# Nanobody design against a Salinivibrio UPF0033 domain-containing protein

Target, a UPF0033 domain-containing protein from Salinivibrio: MECQTLDLRAHVCPMALLLAKRAAASLRAGEQLVILLGDQGAKNDIPTYFTREGFTIAWLDTPASRLHVTKQ

Starting nanobody (VHH), numbered sequentially like the target: QVQLVESGGGLVQAGGSLRLSCAASGRSISSYTMAWFRQAPGKEREFVAAVDLIDFTEYADSVKGRFTISRDNAKNTVFLQMNSLKPEDTAVYYCAAGSYSVSYTRASDYAYWGQGTQVTVSS

Folding the sequences together gives this model.
């Protein structure tokens, strides 16, 4: 399985979410992406989007800054 | 609010091409994810193509390589160039607009819709 890292710490929504959506569009079933987040709005919006899209998500750290997403 | 009006539909033979236009008014399309959906008789409305605020595009597998979505923010218009048309492309085509947070393929996420334009592809 491939695992890519996308650094969005410098971005806020809408740009943060748009970039995350673009990166996820190339994922195939079982492929993974780690997203680095800084902005609190993005930390709310991006996991919400991926959950609604059926991805498996998990925060890799505490306090939350690295979001692991897996395409089912 | 934004109003959407589709045009360019019609009757075409298989293998032919059509270009659909979606003219928007009320607000600039630069702030929206714009999409085309289609609905054939007796079927659910299905996703065709989308273009987001940063010009990322997404296509249904059934149209990839044949259809191209584009937008012209200056004309406040979205286009769907349809090439290599097949009878199964026959449907009413709808233009839709939604926020940056829409799921591209989920019709229920789009807030604004046109009335549709009929495309009929004869064999």
């Amino acid at each position: 399985m491939e695992c890519q890292t996308l650094d969005l710490r410098a971005h806020v929504c809408p740009m943060a979410l748009l970039l995350a959506k673009r990166a996820a569009a190339s994922l195939r079933a079982g492929e993974q992406l780690v997203i680095l987040l800084g902005d609190q709005g993005a930390k709310n919006d991006i996991p919400t989007y991926f959950t609604r899209e059926g991805f498996t998500i998990a925060w890799l750290d505490t306090p939350a800054s690295r979001l692991h997403v897996t395409k089912q | 609010q934004v109003q959407l009006v589709e045009s360019g539909g019609g009757l075409v033979q298989a293998g032919g091409s059509l270009r659909l236009s979606c003219a928007a008014s009320g607000r600039s399309i630069s702030s929206y994810t714009m999409a085309w959906f289609r609905q054939a008789p007796g079927k659910e409305r299905e996703f065709v193509a989308a273009v987001d605020l940063i010009d990322f595009t997404e296509y249904a597998d059934s149209v990839k390589g044949r259809f191209t979505i584009s937008r012209d923010n200056a004309k406040n218009t979205v286009f769907l160039q349809m090439n290599s048309l097949k009878p199964e492309d026959t449907a009413v085509y709808y233009c839709a607009a939604g926020s940056y947070s829409v799921s591209y393929t989920r019709a229920s996420d789009y807030a604004y819709w046109g009335q549709g334009t009929q495309v009929t592809v004869s064999s």

All structures and outcomes here were computed, and none has been tested experimentally.

## Trial 1: V102S

V102S, in CDR3, was predicted to leave binding about the same. Val102 hydrogen-bonded to the target's Lys21 through its backbone, and serine kept that bond, which probably explains why the side chain mattered little. The starting design remained the template.

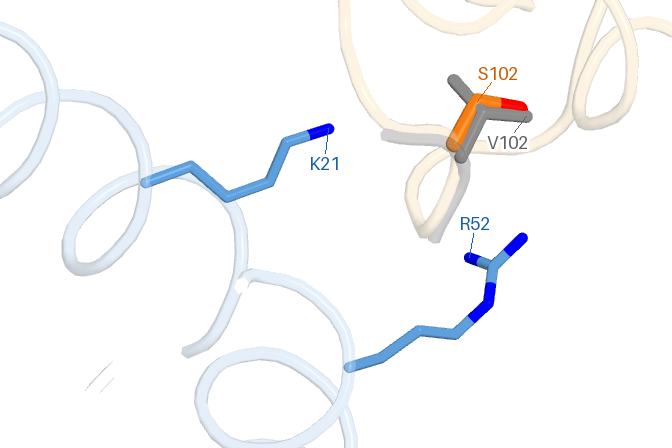
V102S near the target's Lys21 and Arg52, with the old side chain gray, the new one orange and target residues blue. Only one of the repeated predictions is pictured each time, with dashes for its possible hydrogen bonds; the text counts only contacts that most of the models share.

## Trial 2: S101P

Changing the neighboring residue, S101P, was predicted to diminish binding sharply. Ser101 had only grazed the target's Leu17, Lys21 and Tyr49, yet the proline variant had no reliable placement on the target. Proline restricts the backbone and may have distorted a loop whose residues 100 and 102 both made backbone bonds to Lys21. Serine stayed.

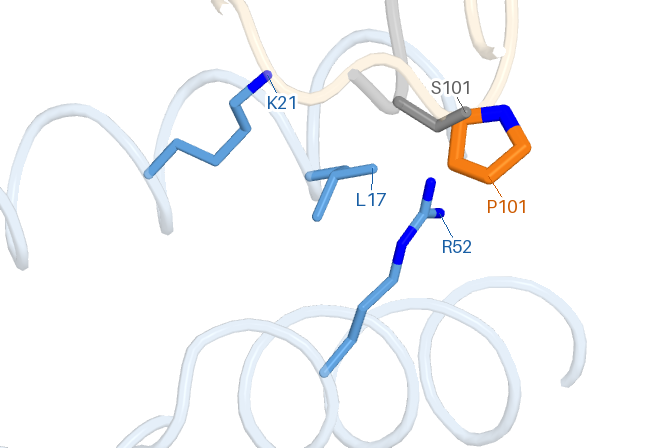
S101P with the target's Leu17, Lys21 and Arg52.

## Trial 3: R106S

R106S, further along CDR3, was predicted to diminish binding. Arg106 had formed a salt bridge with the target's Glu53 and a hydrogen bond to the backbone of its Arg52, despite lying near that residue's positive charge. Serine, apparently too short to reach, made no lasting contact and was discarded.

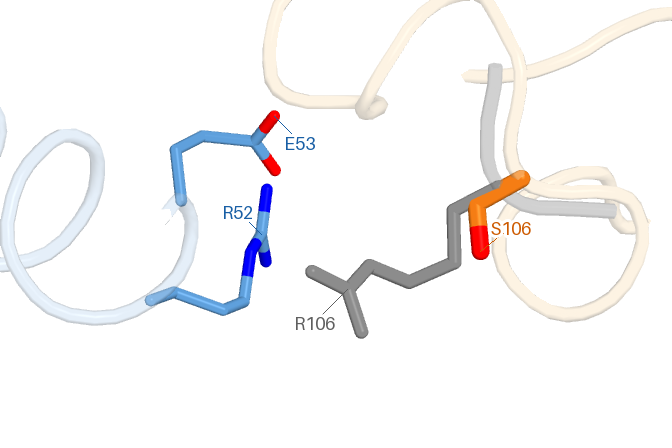
R106S with the target's Arg52 and Glu53.

## Trial 4: S101K

With S101K, predicted binding received a boost. Where serine had brushed the surface, the long, positively charged lysine formed a salt bridge with Asp45 on a target helix. That charge pairing was the likely source of the gain, and S101K entered the template.

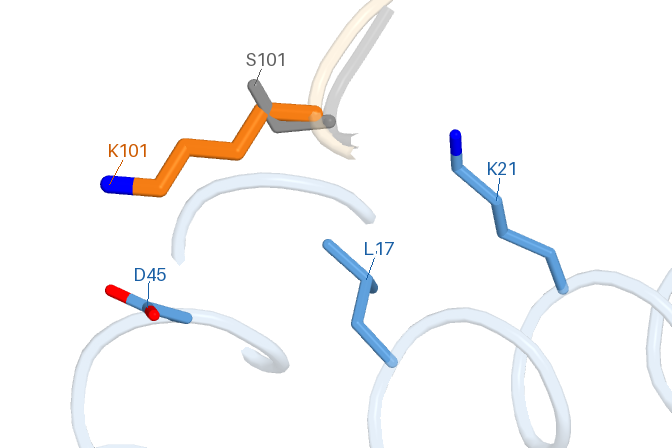
S101K with the target's Leu17, Lys21 and Asp45.

## Trial 5: I54V and Y104F

Together, I54V in CDR2 and Y104F in CDR3 were predicted to diminish binding greatly. Ile54 had nestled against the target's Met15 and Leu18, and Tyr104 against its Lys21. The changes removed just a methyl group and a hydroxyl, but the resulting complex was too uncertain to interpret. Neither could be blamed individually, and both were dropped.

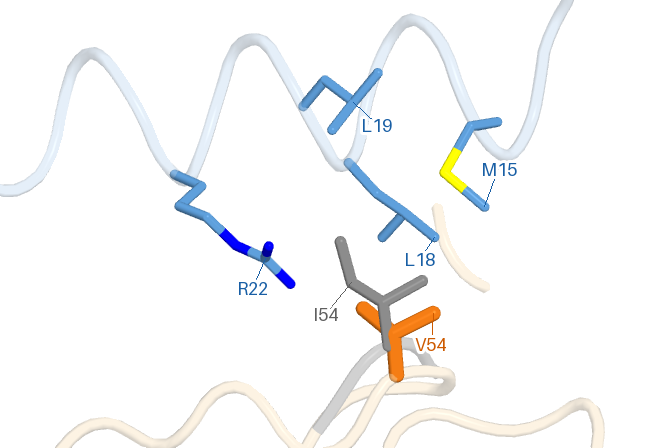
I54V with the target's Met15, Leu18, Leu19 and Arg22.

## Trial 6: D52S

A steep drop in predicted binding followed D52S in CDR2. Asp52 had rested against the target's Leu18, whereas the serine variant found no dependable binding position. That contact alone hardly explained so large an effect, though the aspartate may have helped shape its loop. It stayed in the template.

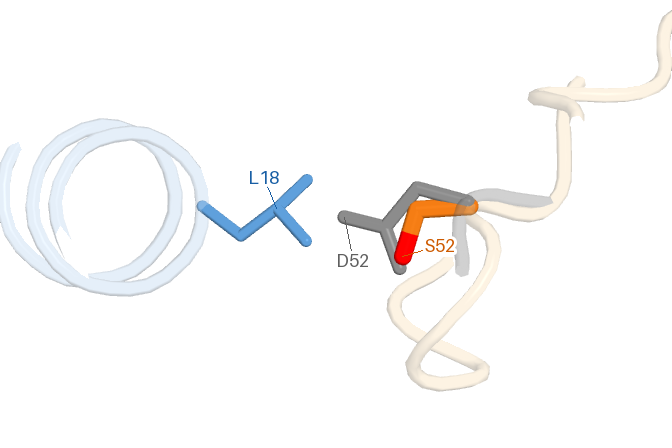
D52S laid onto the template's pose, beside the target's Leu18.

## Trial 7: L53E

L53E, also in CDR2, was predicted to boost binding. Leucine and glutamate both lay against the target's Leu18, so the contacts did not explain the gain. Glutamate's methylene groups could plausibly preserve the packing while its charged tip faced water. The change joined S101K in the template.

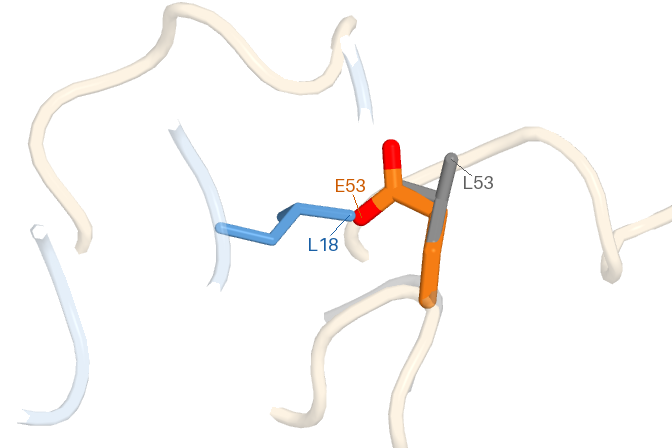
L53E beside the target's Leu18.

## Trial 8: I54L and D109T

The pair I54L and D109T was predicted to diminish binding severely. In the template, Ile54 touched the target's Met15 and Leu18, while Asp109 in CDR3 made a salt bridge with its Arg52. The variant could not be placed with confidence. Leucine's different branching, threonine's lack of charge or both might have been responsible, and neither change was kept.

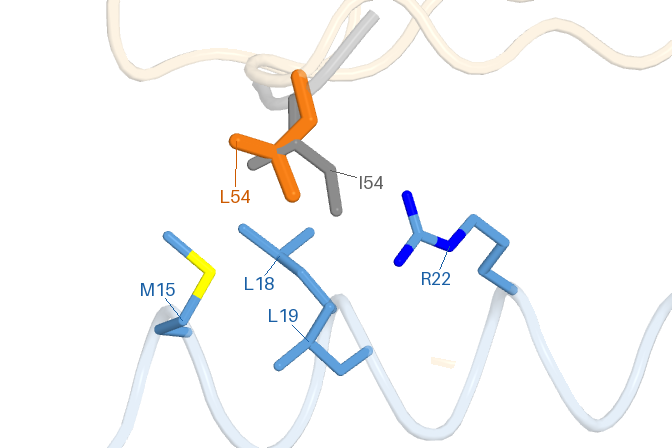
I54L laid onto the template's pose, with the target's Met15, Leu18, Leu19 and Arg22.

## Trial 9: K101F

K101F was predicted to diminish binding. Lys101 had lain along the target's Leu17 and paired with its Asp45. Phenylalanine packed against Leu17, Asp45 and Tyr49 and made a backbone hydrogen bond with the target's Arg52. Elsewhere, the binder's Ile54 gained contact with the target's Leu19, while Arg106 lost its bond to the Arg52 backbone. The broader packing apparently did not make up for the lost salt bridge and hydrogen bond, so lysine stayed.

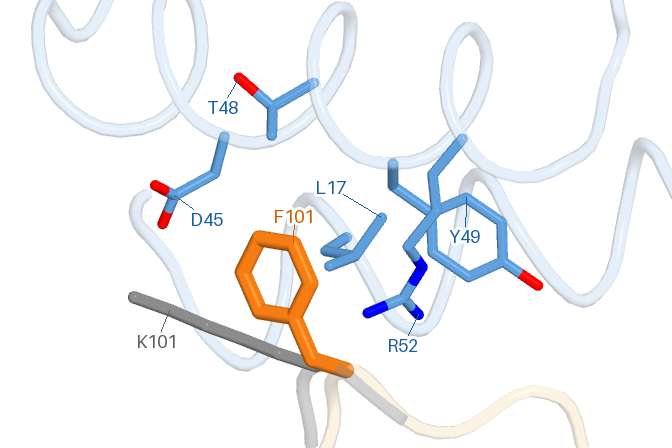
K101F with the target's Leu17, Asp45, Thr48, Tyr49 and Arg52.

## Trial 10: R106S

Repeated on the template carrying L53E and S101K, R106S was again predicted to diminish binding. As before, arginine's links to the target's Glu53 and Arg52 backbone disappeared, and serine put nothing stable in their place. Arg106 was retained.

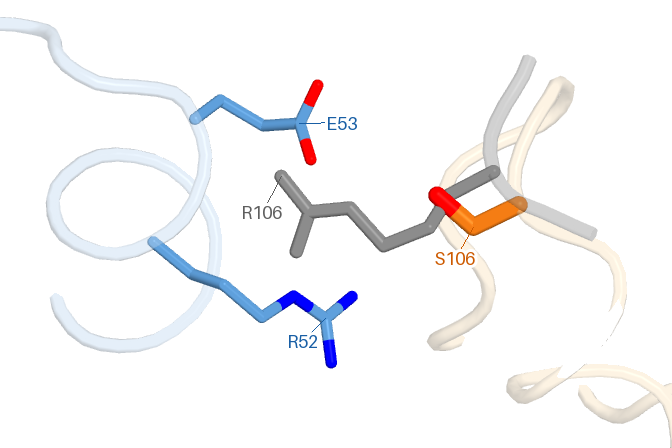
R106S with the target's Arg52 and Glu53.

## Trial 11: E53T

For E53T in the binder's CDR2, the prediction was greatly diminished binding. Glutamate had packed against the target's Leu18, but with threonine the model settled on no convincing complex. A short side chain branching next to the backbone may have suited this spot less than leucine or glutamate did. The template was unchanged.

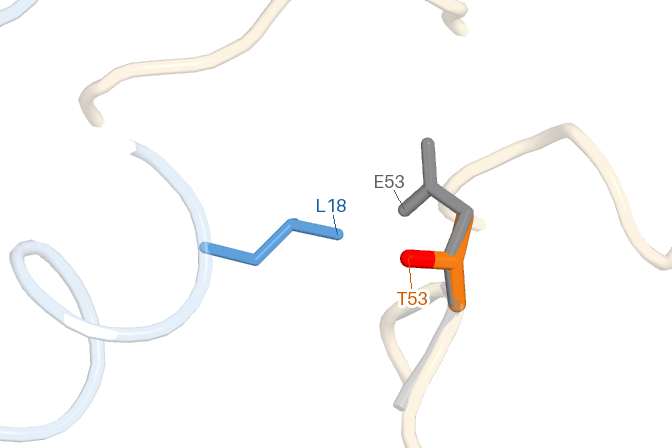
E53T laid onto the template's pose, beside the target's Leu18.

## Trial 12: I54F and D109E

Combining I54F with D109E was predicted to diminish binding markedly. No trustworthy arrangement replaced the one in which Ile54 met the target's Met15 and Leu18, and Asp109 its Arg52. The aromatic ring may have been too bulky, or the longer acid poorly positioned. Both were dropped, and since every change at position 54 had come with a partner, its own role remained unresolved.

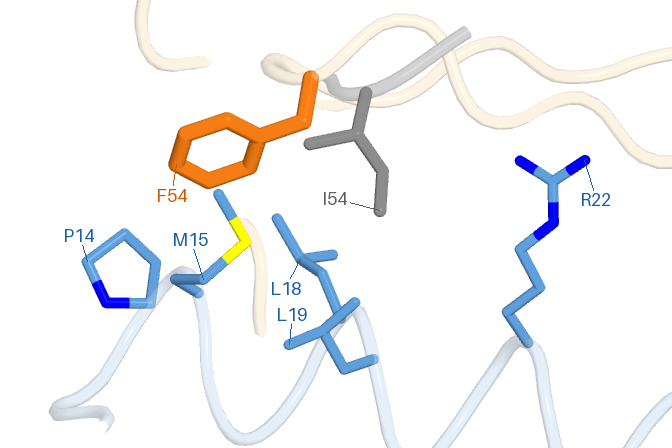
I54F with the target's Pro14, Met15, Leu18, Leu19 and Arg22.

## Trial 13: S103I and T105D

S103I and T105D, both in CDR3, were together predicted to boost binding. Ser103 had hydrogen-bonded to the target's Glu53, whereas isoleucine packed against Tyr49, Arg52 and Glu53 on that helix. An aromatic ring and the carbon stems of charged residues can offer a good surface for a hydrophobic side chain. Position 105 had no persistent target contact before or after. The new packing was therefore the more visible explanation, but the changes were never separated. Both entered the template.

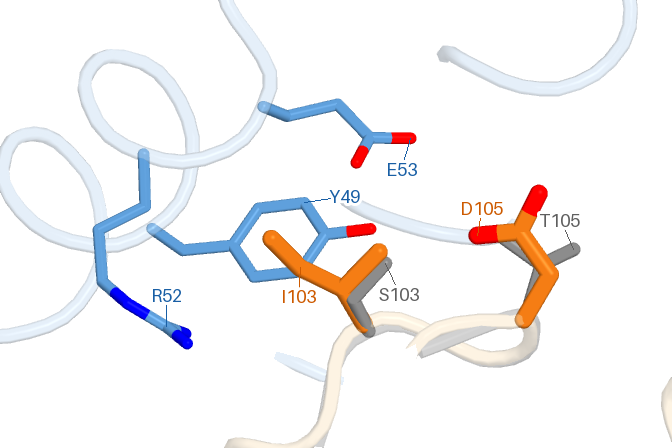
S103I and T105D, with the target's Tyr49, Arg52 and Glu53.

## Trial 14: Y100W

Predicted binding was essentially unchanged by Y100W in CDR3. Both rings packed against the target's Cys13, Pro14, Leu17 and Leu18, and both residues kept the backbone bond to Lys21. Tyrosine's hydrogen bond to the target's Asp45 gave way to packing by tryptophan. This largely nonpolar patch seemed to accept either ring, and Tyr100 stayed.

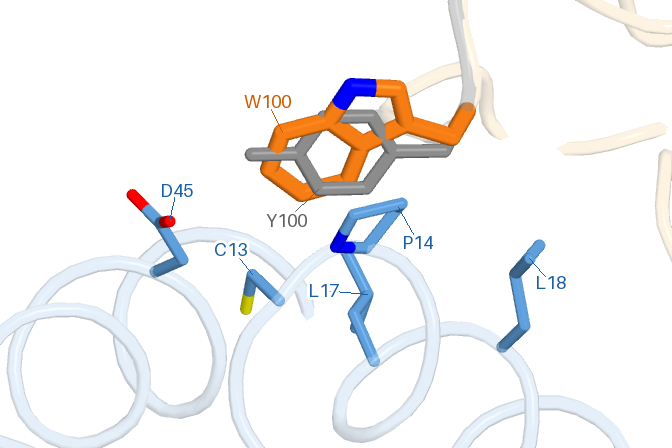
Y100W with the target's Cys13, Pro14, Leu17, Leu18 and Asp45.

## Trial 15: V102K

V102K was predicted to diminish binding heavily. Valine had made a backbone bond to the target's Lys21, but the lysine variant yielded no credible binding geometry. Since serine had been tolerated here, the trouble may have been lysine's length, or its positive charge near the target's Lys21 and Arg52. It was not carried forward.

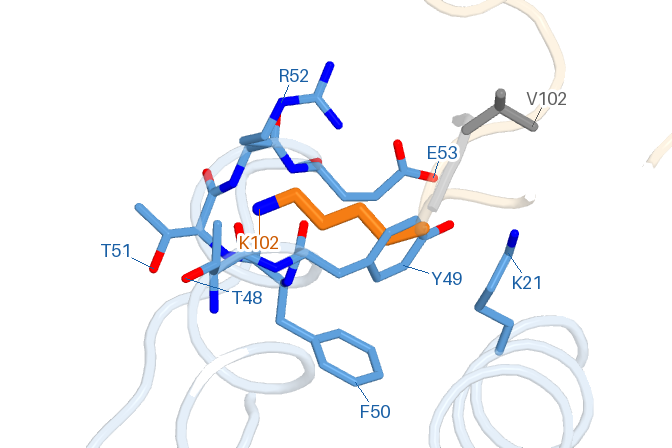
V102K laid onto the template's pose, with the target's Lys21 and residues Thr48 through Glu53.

## Trial 16: D52E and I103L

A large loss of binding was predicted for D52E with I103L. The binder's residue 52 traded packing against the target's Leu18 for a salt bridge with Lys21, while Leu103 touched the same target residues as isoleucine had. Meanwhile, Tyr104 lost its contact with Lys21, and Arg106 its bond to the target's Arg52 backbone. The new salt bridge may have come at the cost of disturbing CDR3, although neither change was tested alone. Both were discarded.

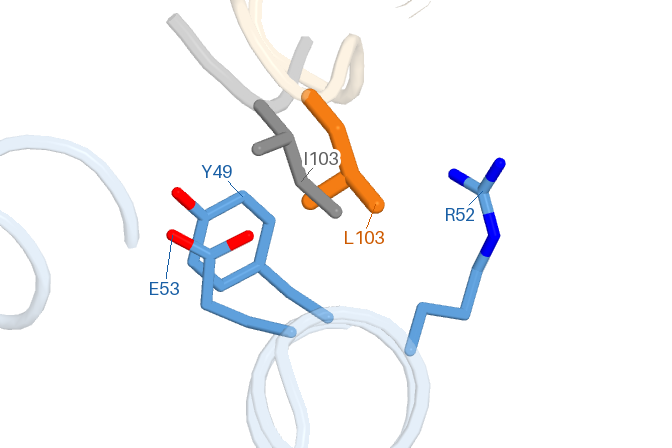
I103L with the target's Tyr49, Arg52 and Glu53.

## Trial 17: R106W

R106W was predicted to make little difference to binding. In this template, Arg106 no longer paired with the target's Glu53, but still bonded to the Arg52 backbone near that residue's like charge. Tryptophan packed against Arg52 instead. Packing and relief from repulsion may have offset the lost bond, whereas serine had offered no replacement contact. Arginine stayed.

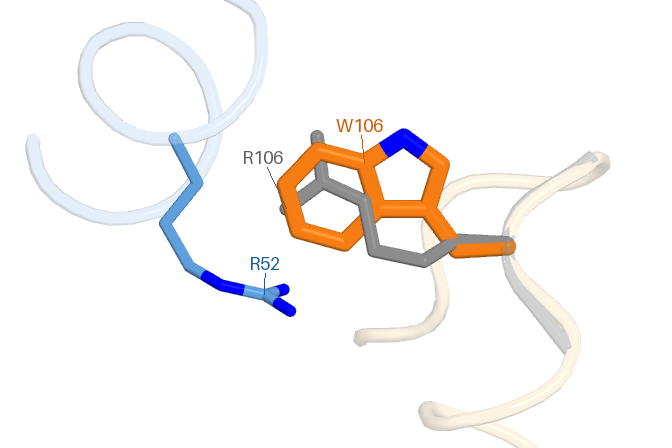
R106W beside the target's Arg52.

## Trial 18: E53N

In the binder's CDR2, E53N was predicted to diminish binding drastically. Glutamate had sat against the target's Leu18, which asparagine only skimmed. As with threonine, a short polar residue seemed a poorer partner for Leu18 than leucine or glutamate. The change was dropped.

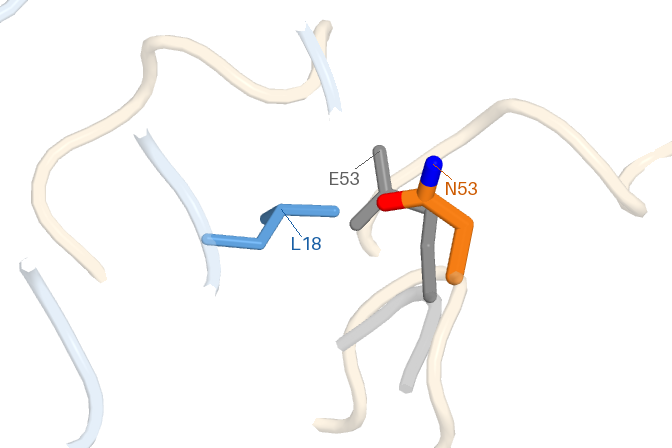
E53N beside the target's Leu18.

## The final design

The best design was the template from trial 13, carrying L53E, S101K, S103I and T105D. It was predicted to bind far better than the starting nanobody, with a confidently modelled interface.

Final sequence: QVQLVESGGGLVQAGGSLRLSCAASGRSISSYTMAWFRQAPGKEREFVAAVDEIDFTEYADSVKGRFTISRDNAKNTVFLQMNSLKPEDTAVYYCAAGSYKVIYDRASDYAYWGQGTQVTVSS

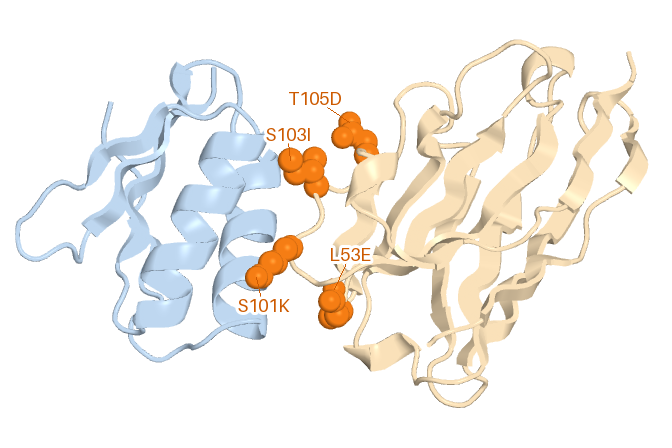
The final complex, with the target pale blue, the binder pale orange and side chains that differ from the start as orange spheres.

## What the predictions favor for this target

The predictions favored covering the target's helical surface around Leu18 with both CDR2 and CDR3. In CDR2, Asp52, Glu53 and Ile54 all met Leu18, with Ile54 also touching Met15, while the untested Phe56 lay against Arg22 and Ala25. Aspartate was preferred at binder position 52, and glutamate over leucine at 53, where short polar residues fared badly.

In CDR3, the predictions favored a large aromatic residue at 100 for the patch from Cys13 to Leu18, lysine at 101 for Asp45, and a small uncharged residue at 102, whose backbone bonded to Lys21. Isoleucine at 103, introduced alongside Asp105, covered the target's Tyr49, Arg52 and Glu53. Position 106 needed enough reach to engage the target's Arg52, which arginine and tryptophan both provided.

Changes to avoid included serine at binder positions 52 and 106, proline or phenylalanine in place of Lys101, and lysine at 102. Ile54, Tyr104 against Lys21, and Asp109 paired with the target's Arg52 appeared safest left alone, although that evidence came only from paired changes.